Biochemist: The target is a DUF2187 domain-containing protein from Bacillus: MERTISTIKQGDYVQFPHRKDSSLKLTGYVVNILTNTIVVDISEMILSGKYKDIDTRQVVKHGRYKKVRVRKNKAS

The starting nanobody is: EVQLVESGGGLVQPGGSLTLSCAASGFTFSSSIMAWYRQAPGKKRELVAGIISDDYTFYMDSVKGRFTISRDNAKNSVYLQMNSLRAEDTAVYYCATLSILSSGLTLVPVEIFWGQGTLVTVSS

The two are predicted to dock like this:
Amino acid sequence: MERTISTIKQGDYVQFPHRKDSSLKLTGYVVNILTNTIVVDISEMILSGKYKDIDTRQVVKHGRYKKVRVRKNKAS
Amino acid sequence: EVQLVESGGGLVQPGGSLTLSCAASGFTFSSSIMAWYRQAPGKKRELVAGIISDDYTFYMDSVKGRFTISRDNAKNSVYLQMNSLRAEDTAVYYCATLSILSSGLTLVPVEIFWGQGTLVTVSS
Repeated sequence: MERTISTIKQGDYVQFPHRKDSSLKLTGYVVNILTNTIVVDISEMILSGKYKDIDTRQVVKHGRYKKVRVRKNKAS
Repeated sequence: EVQLVESGGGLVQPGGSLTLSCAASGFTFSSSIMAWYRQAPGKKRELVAGIISDDYTFYMDSVKGRFTISRDNAKNSVYLQMNSLRAEDTAVYYCATLSILSSGLTLVPVEIFWGQGTLVTVSS
């Protein structure tokens, strides 16, 4: 059912706290959904210029992230 | 309105080279974040390389040392030089621009535009 945590799908954007510093929120897109976790690619945050020493793939337990909106538009 | 037009794709042998180009309009290009994504058959679109300025670029690990992203603000264009191409580089390549909001210690992508794509096929 799409109303549960399983409403998350590949390509969705999520936000979750950094494991070692909960004041730092990481945002990225889901690349894989596993039984107990998701894998999130945060390389777009790294592209923004502030974060060079964080792994681009993050494993996040279900319940530790929230879905966020990123508008996805095809240009003309 | 945002326009992003990719070109330069084609068929190339492994070890070969291609240059992709992207002409942009409809937004302030010189301060923009520009990126190339790719989507291989049966796979999800992935970020390949990005550029904010000539001094700040990003590459996915599998293309580091082989691909170079660059921009020309006078021509409103972004480029991807692809060298030492491999079969696994076969994909549709998309030019994109990203809008990111800063919120304290957090940067949040809020909007992405991308073009129609240009096909790169690496085949022997």

Structural biologist: All the structures here, and the effects of every mutation, are computed predictions rather than measurements.

Biochemist: Numbering sequentially along each chain, if the binder's Ile112 in CDR3 changes to Phe, does it lose grip?

Structural biologist: Yes, its predicted grip loosens. Ile112 pairs its backbone with the target's Arg71 and Asn73 and rests against Tyr13 and Val70. A phenyl ring may be too bulky there, but the mutant cannot be placed reliably, so that is an inference.

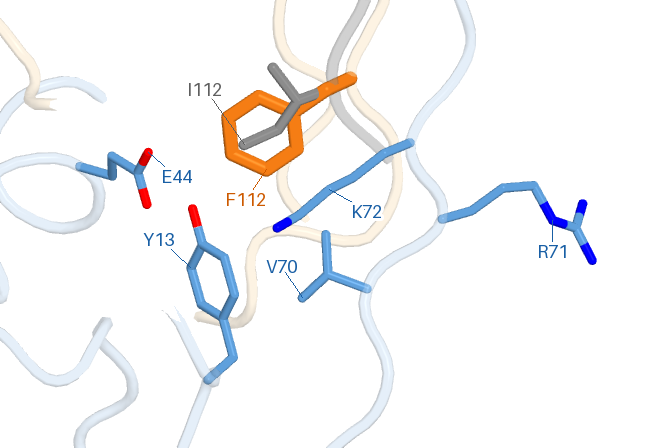
Ile112 to Phe, with the old side chain gray, the new one orange, and target residues including Tyr13 and Val70 blue. Each close-up shows one of several predicted models, with close polar atoms joined by dashes; the description keeps to bonds found in a majority of the models.

Biochemist: Could Leu105 to Val with Val108 to Asn, both in CDR3, weaken the interaction?

Structural biologist: Yes, it is expected to weaken greatly. Leu105's backbone hydrogen-bonds to the target's Tyr51, while Val108 only grazes Gln15 and Thr27. With no dependable pose for the mutant, neither mutation can be singled out.

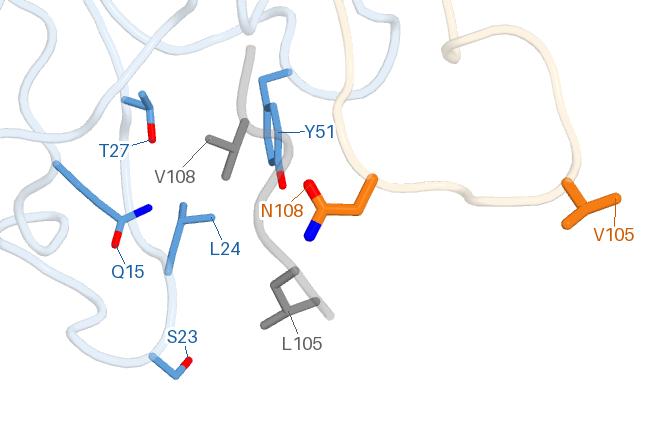
Leu105 to Val and Val108 to Asn, overlaid on the earlier pose near target Gln15, Thr27 and Tyr51.

Biochemist: Would Phe58 to His in CDR2, with Ile100 to Leu in CDR3, be a step backward?

Structural biologist: No, a large predicted step forward, and both are carried on. His58 keeps the target's Ser43 and Leu47 as neighbours and trades Thr56 for Ile46. Leu100 settles against the target's Ser48, which isoleucine hardly reaches, perhaps because leucine branches farther from the backbone. The binder's Thr106 also shifts onto target Leu24, Met45 and Tyr51. The credit belongs to the pair.

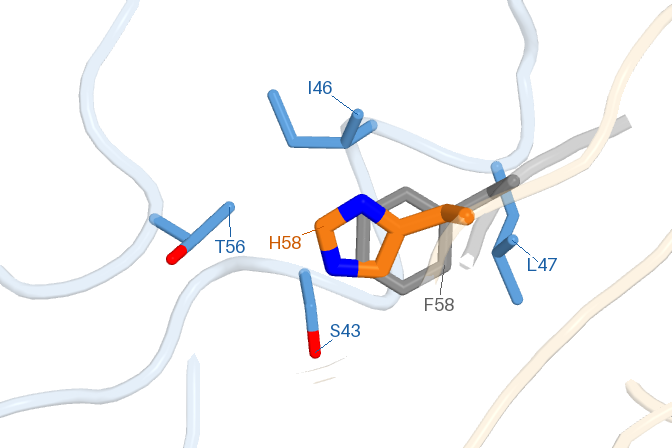
Phe58 to His beside target Ser43, Ile46, Leu47 and Thr56.

Biochemist: Is Phe113 to Leu, at the end of CDR3, a gain-of-affinity mutation?

Structural biologist: No, it reduces predicted affinity. Either side chain lies against the target's Asn73, though a flat ring may cover that amide better. The binder's Glu1 also loses its hydrogen bond to target Ser76.

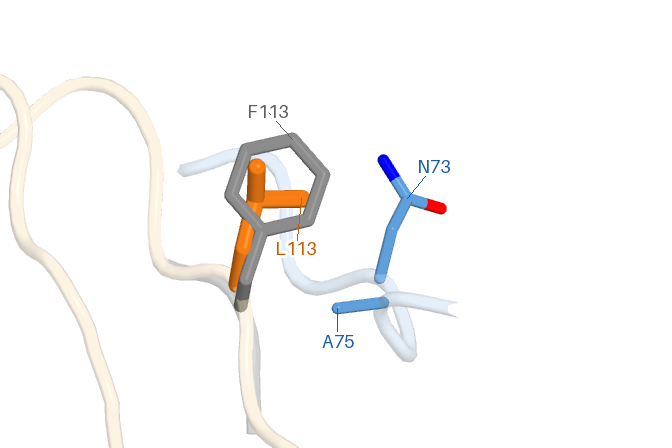
Phe113 to Leu near target Asn73 and Ala75.

Biochemist: What does Thr106 to Tyr in CDR3 do to affinity?

Structural biologist: It lowers the computed affinity. Tyrosine still meets the target's Leu24, Met45 and Tyr51, but gives up threonine's hydrogen bond to the Lys25 backbone, plausibly because its hydroxyl sits much farther out. Some contacts form elsewhere, while the binder's Leu100 comes away from target Ser48.

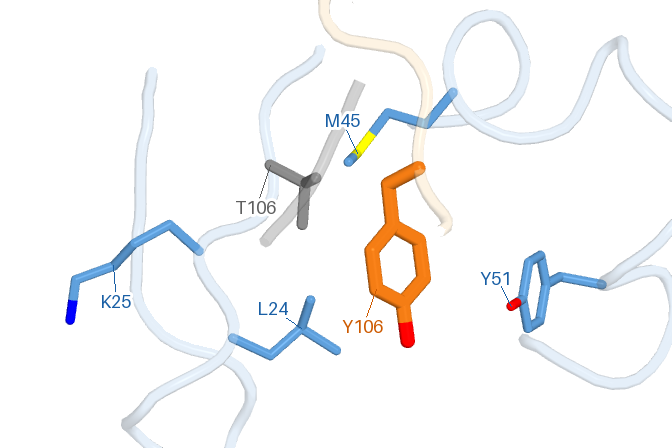
Thr106 to Tyr among target Leu24, Lys25, Met45 and Tyr51.

Biochemist: Would Leu100 back to Ile, with Val110 to Ala in CDR3, be a gain or a loss?

Structural biologist: A large predicted loss. Ile100 only brushes the target's Ser48, and the binder's Thr106 loses its contacts with target Leu24, Lys25 and Met45. Ala110 keeps the backbone pairing with target Arg71, although alanine generally favors strands less than valine does. Either mutation could be responsible.

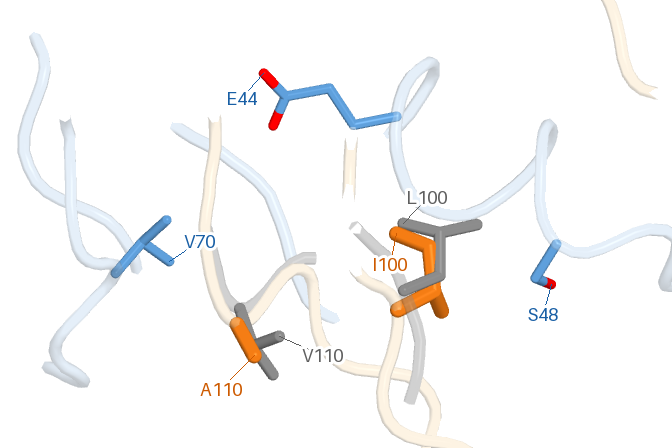
Val110 to Ala and Leu100 to Ile with target Glu44, Ser48 and Val70.

Biochemist: If the Leu100 to Tyr mutant were made, would it lose grip?

Structural biologist: Yes, the modelled grip loosens. Tyrosine stays against the target's Ser48 and adds a hydrogen bond to the Glu44 backbone. However, the binder's Leu47 loses its backbone bond to target Tyr29, and His58 leaves target Ile46. Accommodating the ring may disturb the wider fit.

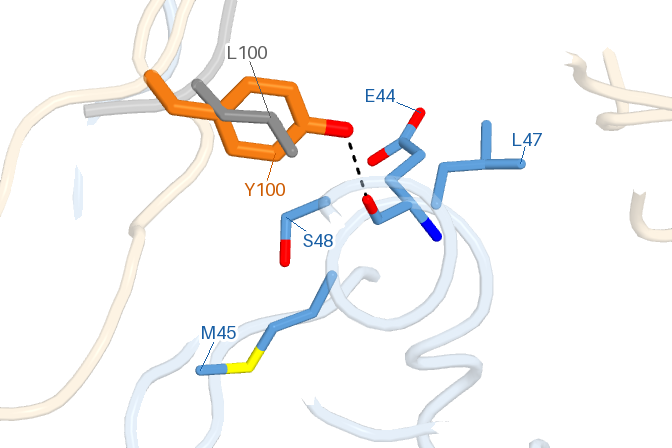
Leu100 to Tyr beside target Glu44 and Ser48.

Biochemist: Could Ile51 to Tyr in the binder's CDR2 weaken the interaction?

Structural biologist: Yes, the prediction is far weaker binding. Ile51 scarcely meets the target's Leu47, and tyrosine finds no lasting partner, so direct contacts explain little. This position usually faces into the nanobody's fold, where a larger residue might displace the loops.

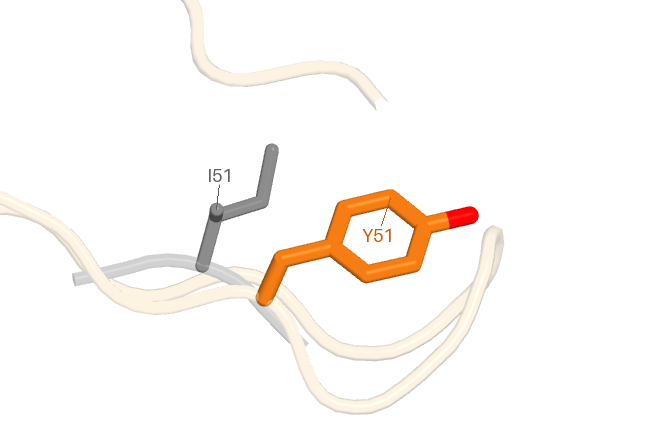
Ile51 to Tyr in the binder, with no target residue close enough to draw.

Biochemist: Would Ile112 to Met be a step backward?

Structural biologist: Yes, predicted binding worsens. The backbone pairing with the target's Arg71 and Asn73 survives, but the packing against Val70 goes. Since phenylalanine also fares worse, this site seems to prefer a compact, beta-branched side chain.

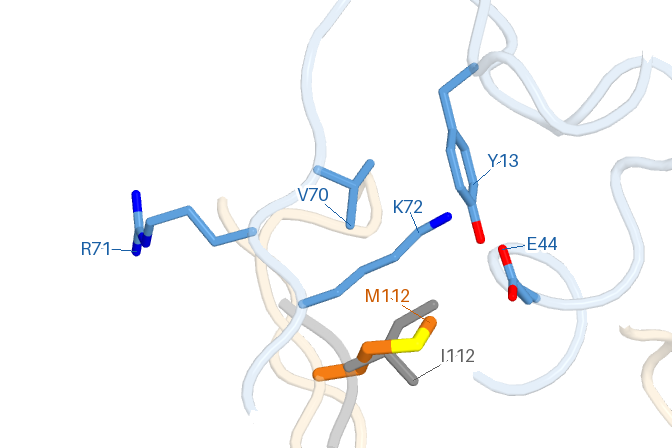
Ile112 to Met near target Tyr13, Val70 and Arg71.

Biochemist: Does Leu105 to Phe with Val108 to Ile gain affinity?

Structural biologist: No, computed affinity falls. Position 105 remains at the fringe of the target's Tyr51. Ile108 keeps target Thr27 but loses Met45, which valine touches in the best design so far, and the binder's Thr106 loses Met45 too. The extra hydrophobic bulk buys no extra packing.

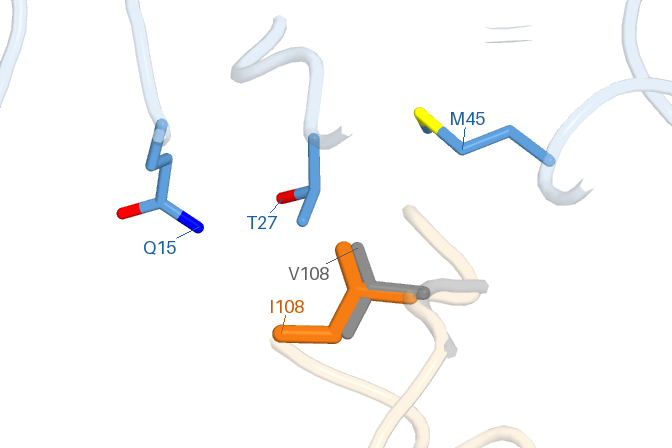
Val108 to Ile beside target Gln15, Thr27 and Met45.

Biochemist: What do Ala35 to Leu in CDR1 and Pro109 to Asp in CDR3 do to affinity?

Structural biologist: They lower it sharply in the prediction, leaving the binding pose uncertain. Pro109 rests on the target's Thr27 and Glu44, so aspartate could bring like charges together while loosening the loop. Ala35 has little target contact, but leucine might crowd the binder's own residues. The two effects cannot be separated.

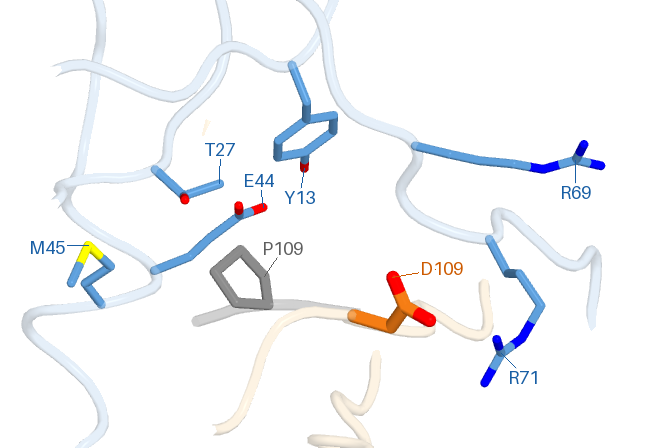
Pro109 to Asp, overlaid on the earlier pose near target Tyr13, Thr27 and Glu44.

Biochemist: Would His58 to Leu with Thr106 to Ile be a gain or a loss?

Structural biologist: A heavy loss, as modelled. Leu58 holds the target's Ile46 and Leu47 but drops Ser43. Ile106 touches target Lys25 without a hydroxyl to bond to its backbone, and leaves Leu24, Met45 and Tyr51. Both mutations remove polar groups that this surface may need.

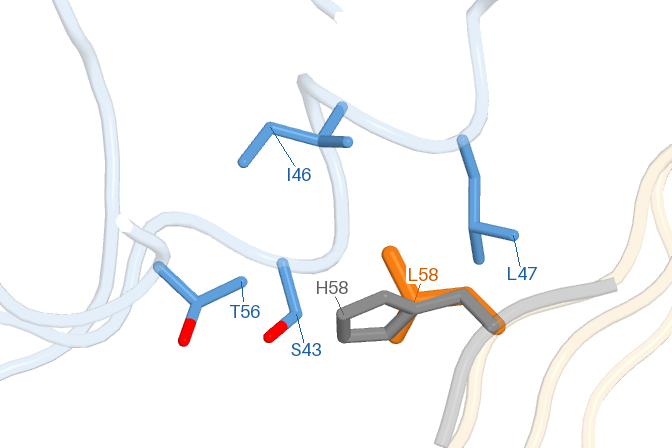
His58 to Leu beside target Ser43, Ile46 and Leu47.

Biochemist: With Leu107 to Val in CDR3, would the binder lose grip?

Structural biologist: No, its predicted grip tightens, making this the best design so far. Valine keeps the contacts with the target's Ser48 and Lys50 and the backbone bond to Tyr51, and now also nestles against that tyrosine. The shorter side chain may let the loop seat better: the binder's Ser102 and Leu105 gain hydrogen bonds to target Lys50 and Tyr51, respectively, although its His58 and Thr106 shed some packing.

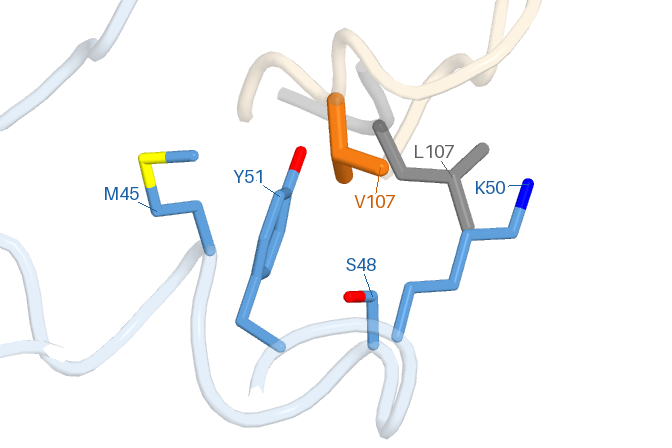
Leu107 to Val among target Met45, Ser48, Lys50 and Tyr51.

Biochemist: Could Tyr56 to Arg in CDR2 weaken the interaction?

Structural biologist: Unlikely; it is predicted to strengthen it, and the arginine is kept. Tyrosine leans on the target's Gly49, whereas arginine hydrogen-bonds to that residue's backbone. The bond apparently outweighs having a positive charge near target Lys52.

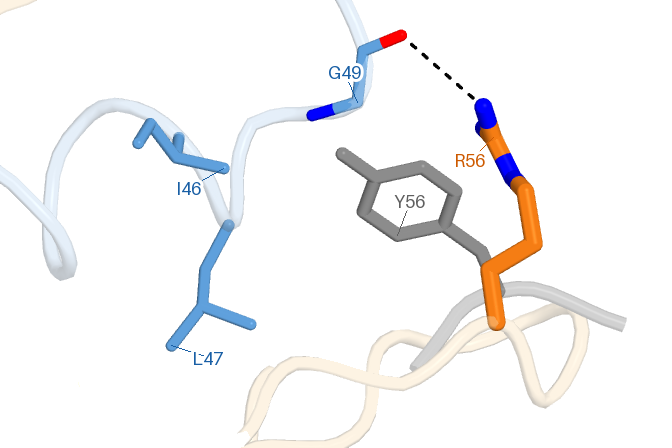
Tyr56 to Arg near target Ile46, Leu47 and Gly49.

Biochemist: Would Val108 to Asp with Glu111 to Tyr, both in CDR3, be a step backward?

Structural biologist: Yes, modelled binding worsens greatly. Asp108 turns glancing contacts with the target's Gln15 and Thr27 into hydrogen bonds. Tyr111 still touches and hydrogen-bonds to target Arg71, but forfeits glutamate's salt bridge to it and the bond to Asn73. That loss, or the cost of stripping water from aspartate, could cancel the new bonds' benefit.

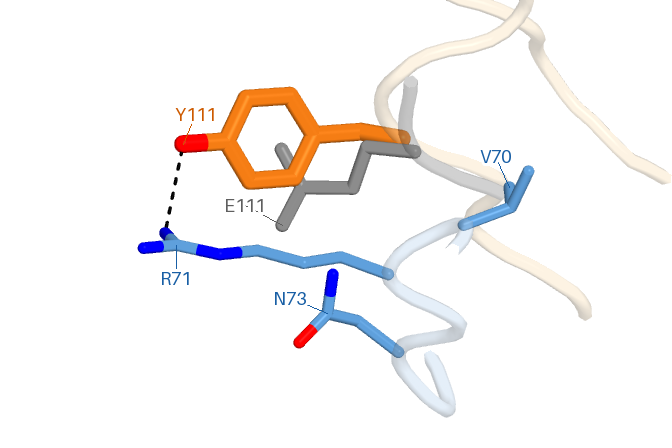
Glu111 to Tyr beside target Val70, Arg71 and Asn73.

Biochemist: Is Val108 to Arg with Pro109 to Ile a gain-of-affinity pair?

Structural biologist: No, expected affinity drops steeply. Arg108 loses even valine's light touch on the target. Ile109 keeps target Tyr13 and exchanges Thr27 for Glu44 and Val70, while the binder's Arg56 loses its bond to Gly49. Proline's rigidity may matter, but this pair does not isolate it.

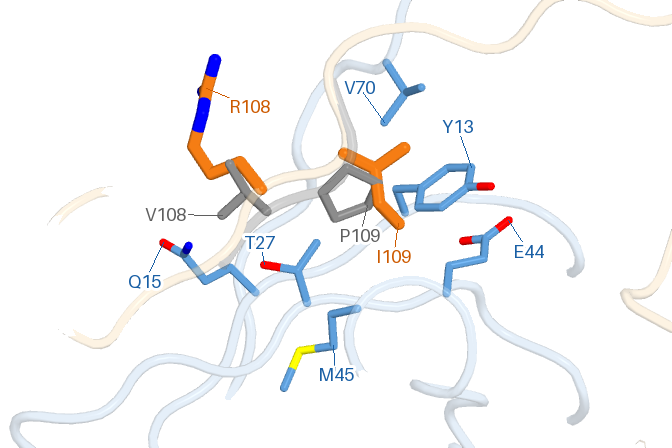
Pro109 to Ile and Val108 to Arg near target Tyr13, Thr27, Glu44 and Val70.

Biochemist: What does Glu111 to Asp do to affinity?

Structural biologist: Nothing meaningful; predicted affinity holds steady, and Glu111 stays. Aspartate preserves both the salt bridge to the target's Arg71 and the hydrogen bond to Asn73, suggesting that the carboxylate matters more than the side chain's length.

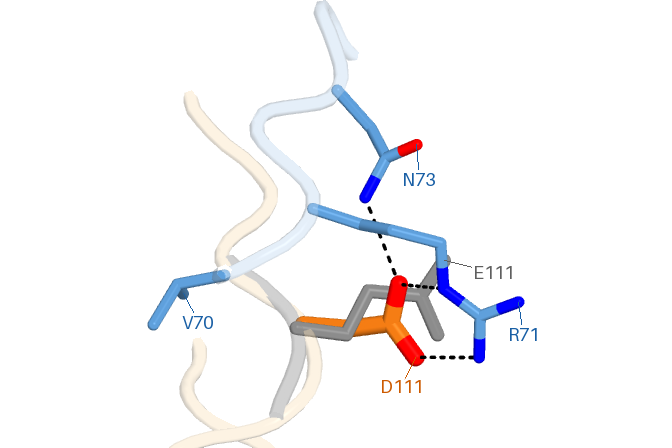
Glu111 to Asp beside target Arg71 and Asn73.

Biochemist: Would Leu100 to Asn with Gly104 to Asp, in CDR3, be a gain or a loss?

Structural biologist: A large computed loss. Leu100's packing against the target's Ser48 and Gly104's backbone bond to Lys50 both vanish, and neither replacement finds a stable partner. The binder's Leu105 and Thr106 lose hydrogen bonds too, as though the loop's shape depends on the leucine, the flexible glycine or both.

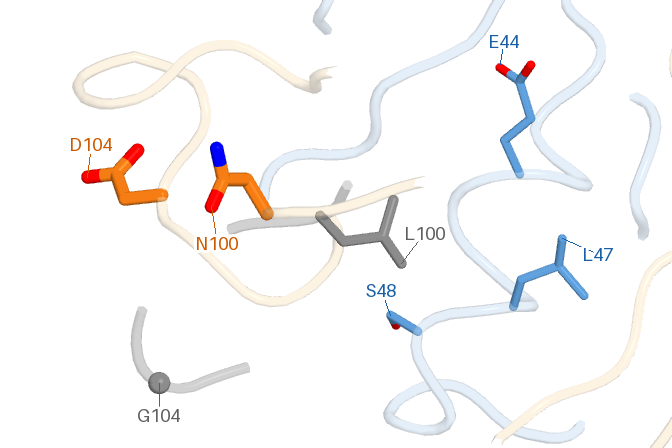
Leu100 to Asn and Gly104 to Asp with target Glu44, Leu47 and Ser48.

Biochemist: With Ile52 to Asn in CDR2 and Val110 to Leu, would the binder lose grip?

Structural biologist: No, its predicted grip stays about the same, and neither is kept. Asn52 replaces packing against the target's Leu47 with a hydrogen bond to its backbone, possibly an even trade. Leu110 pairs with target Arg71 through the backbone, just as valine does.

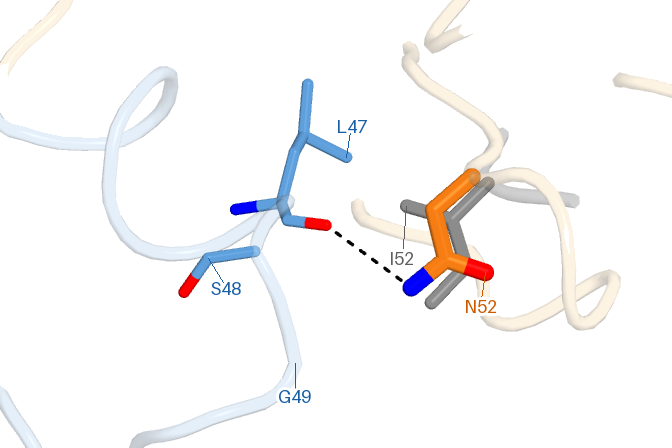
Ile52 to Asn near target Leu47, Ser48 and Gly49.

Biochemist: Which design comes out best overall?

Structural biologist: The one combining Tyr56 to Arg, Phe58 to His, Ile100 to Leu and Leu107 to Val. It is predicted to bind far better than the start, with a confidently modelled interface: EVQLVESGGGLVQPGGSLTLSCAASGFTFSSSIMAWYRQAPGKKRELVAGIISDDRTHYMDSVKGRFTISRDNAKNSVYLQMNSLRAEDTAVYYCATLSLLSSGLTVVPVEIFWGQGTLVTVSS

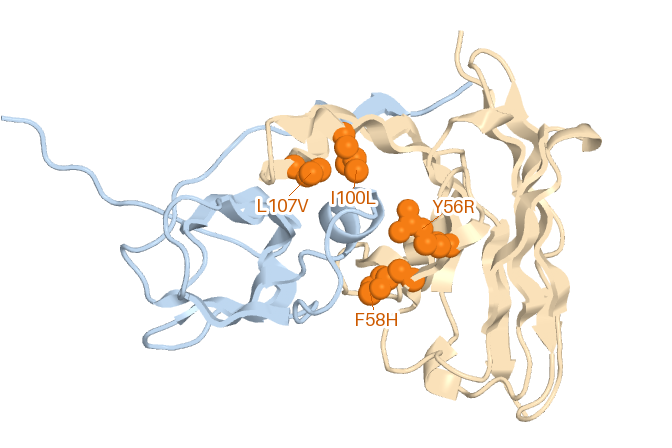
The whole final complex, with the target pale blue, the binder pale orange and the side chains that differ from the start as orange spheres.

Biochemist: So what does this target want from a binder?

Structural biologist: The predictions favor a strand, binder residues 110 to 114, that pairs with the target's backbone from Arg71 to Ala75. It does best with an acidic residue at 111 facing Arg71, isoleucine at 112 against target Val70, and phenylalanine at 113.

Around the target's helix, Ser43 to Ser48, and the loop after it, they favor a binder with moderately sized hydrophobic residues, Leu100 and Val107, alongside His58, whose benefit is seen only together with Leu100. They also favor side chains that hydrogen-bond to the target's backbone: Arg56 to Gly49, and Thr106 to Lys25. The binder's Tyr37 and Leu98 contact target Glu44, though no mutant tests them.

The predictions argue against tyrosine at binder positions 51, 100 and 106, and against phenylalanine or methionine at 112. Replacing Gly104, Leu105, Val108 or Pro109 also looks risky, though that evidence comes only from paired mutations. A new hydrogen bond seems to help only when the surrounding fit survives.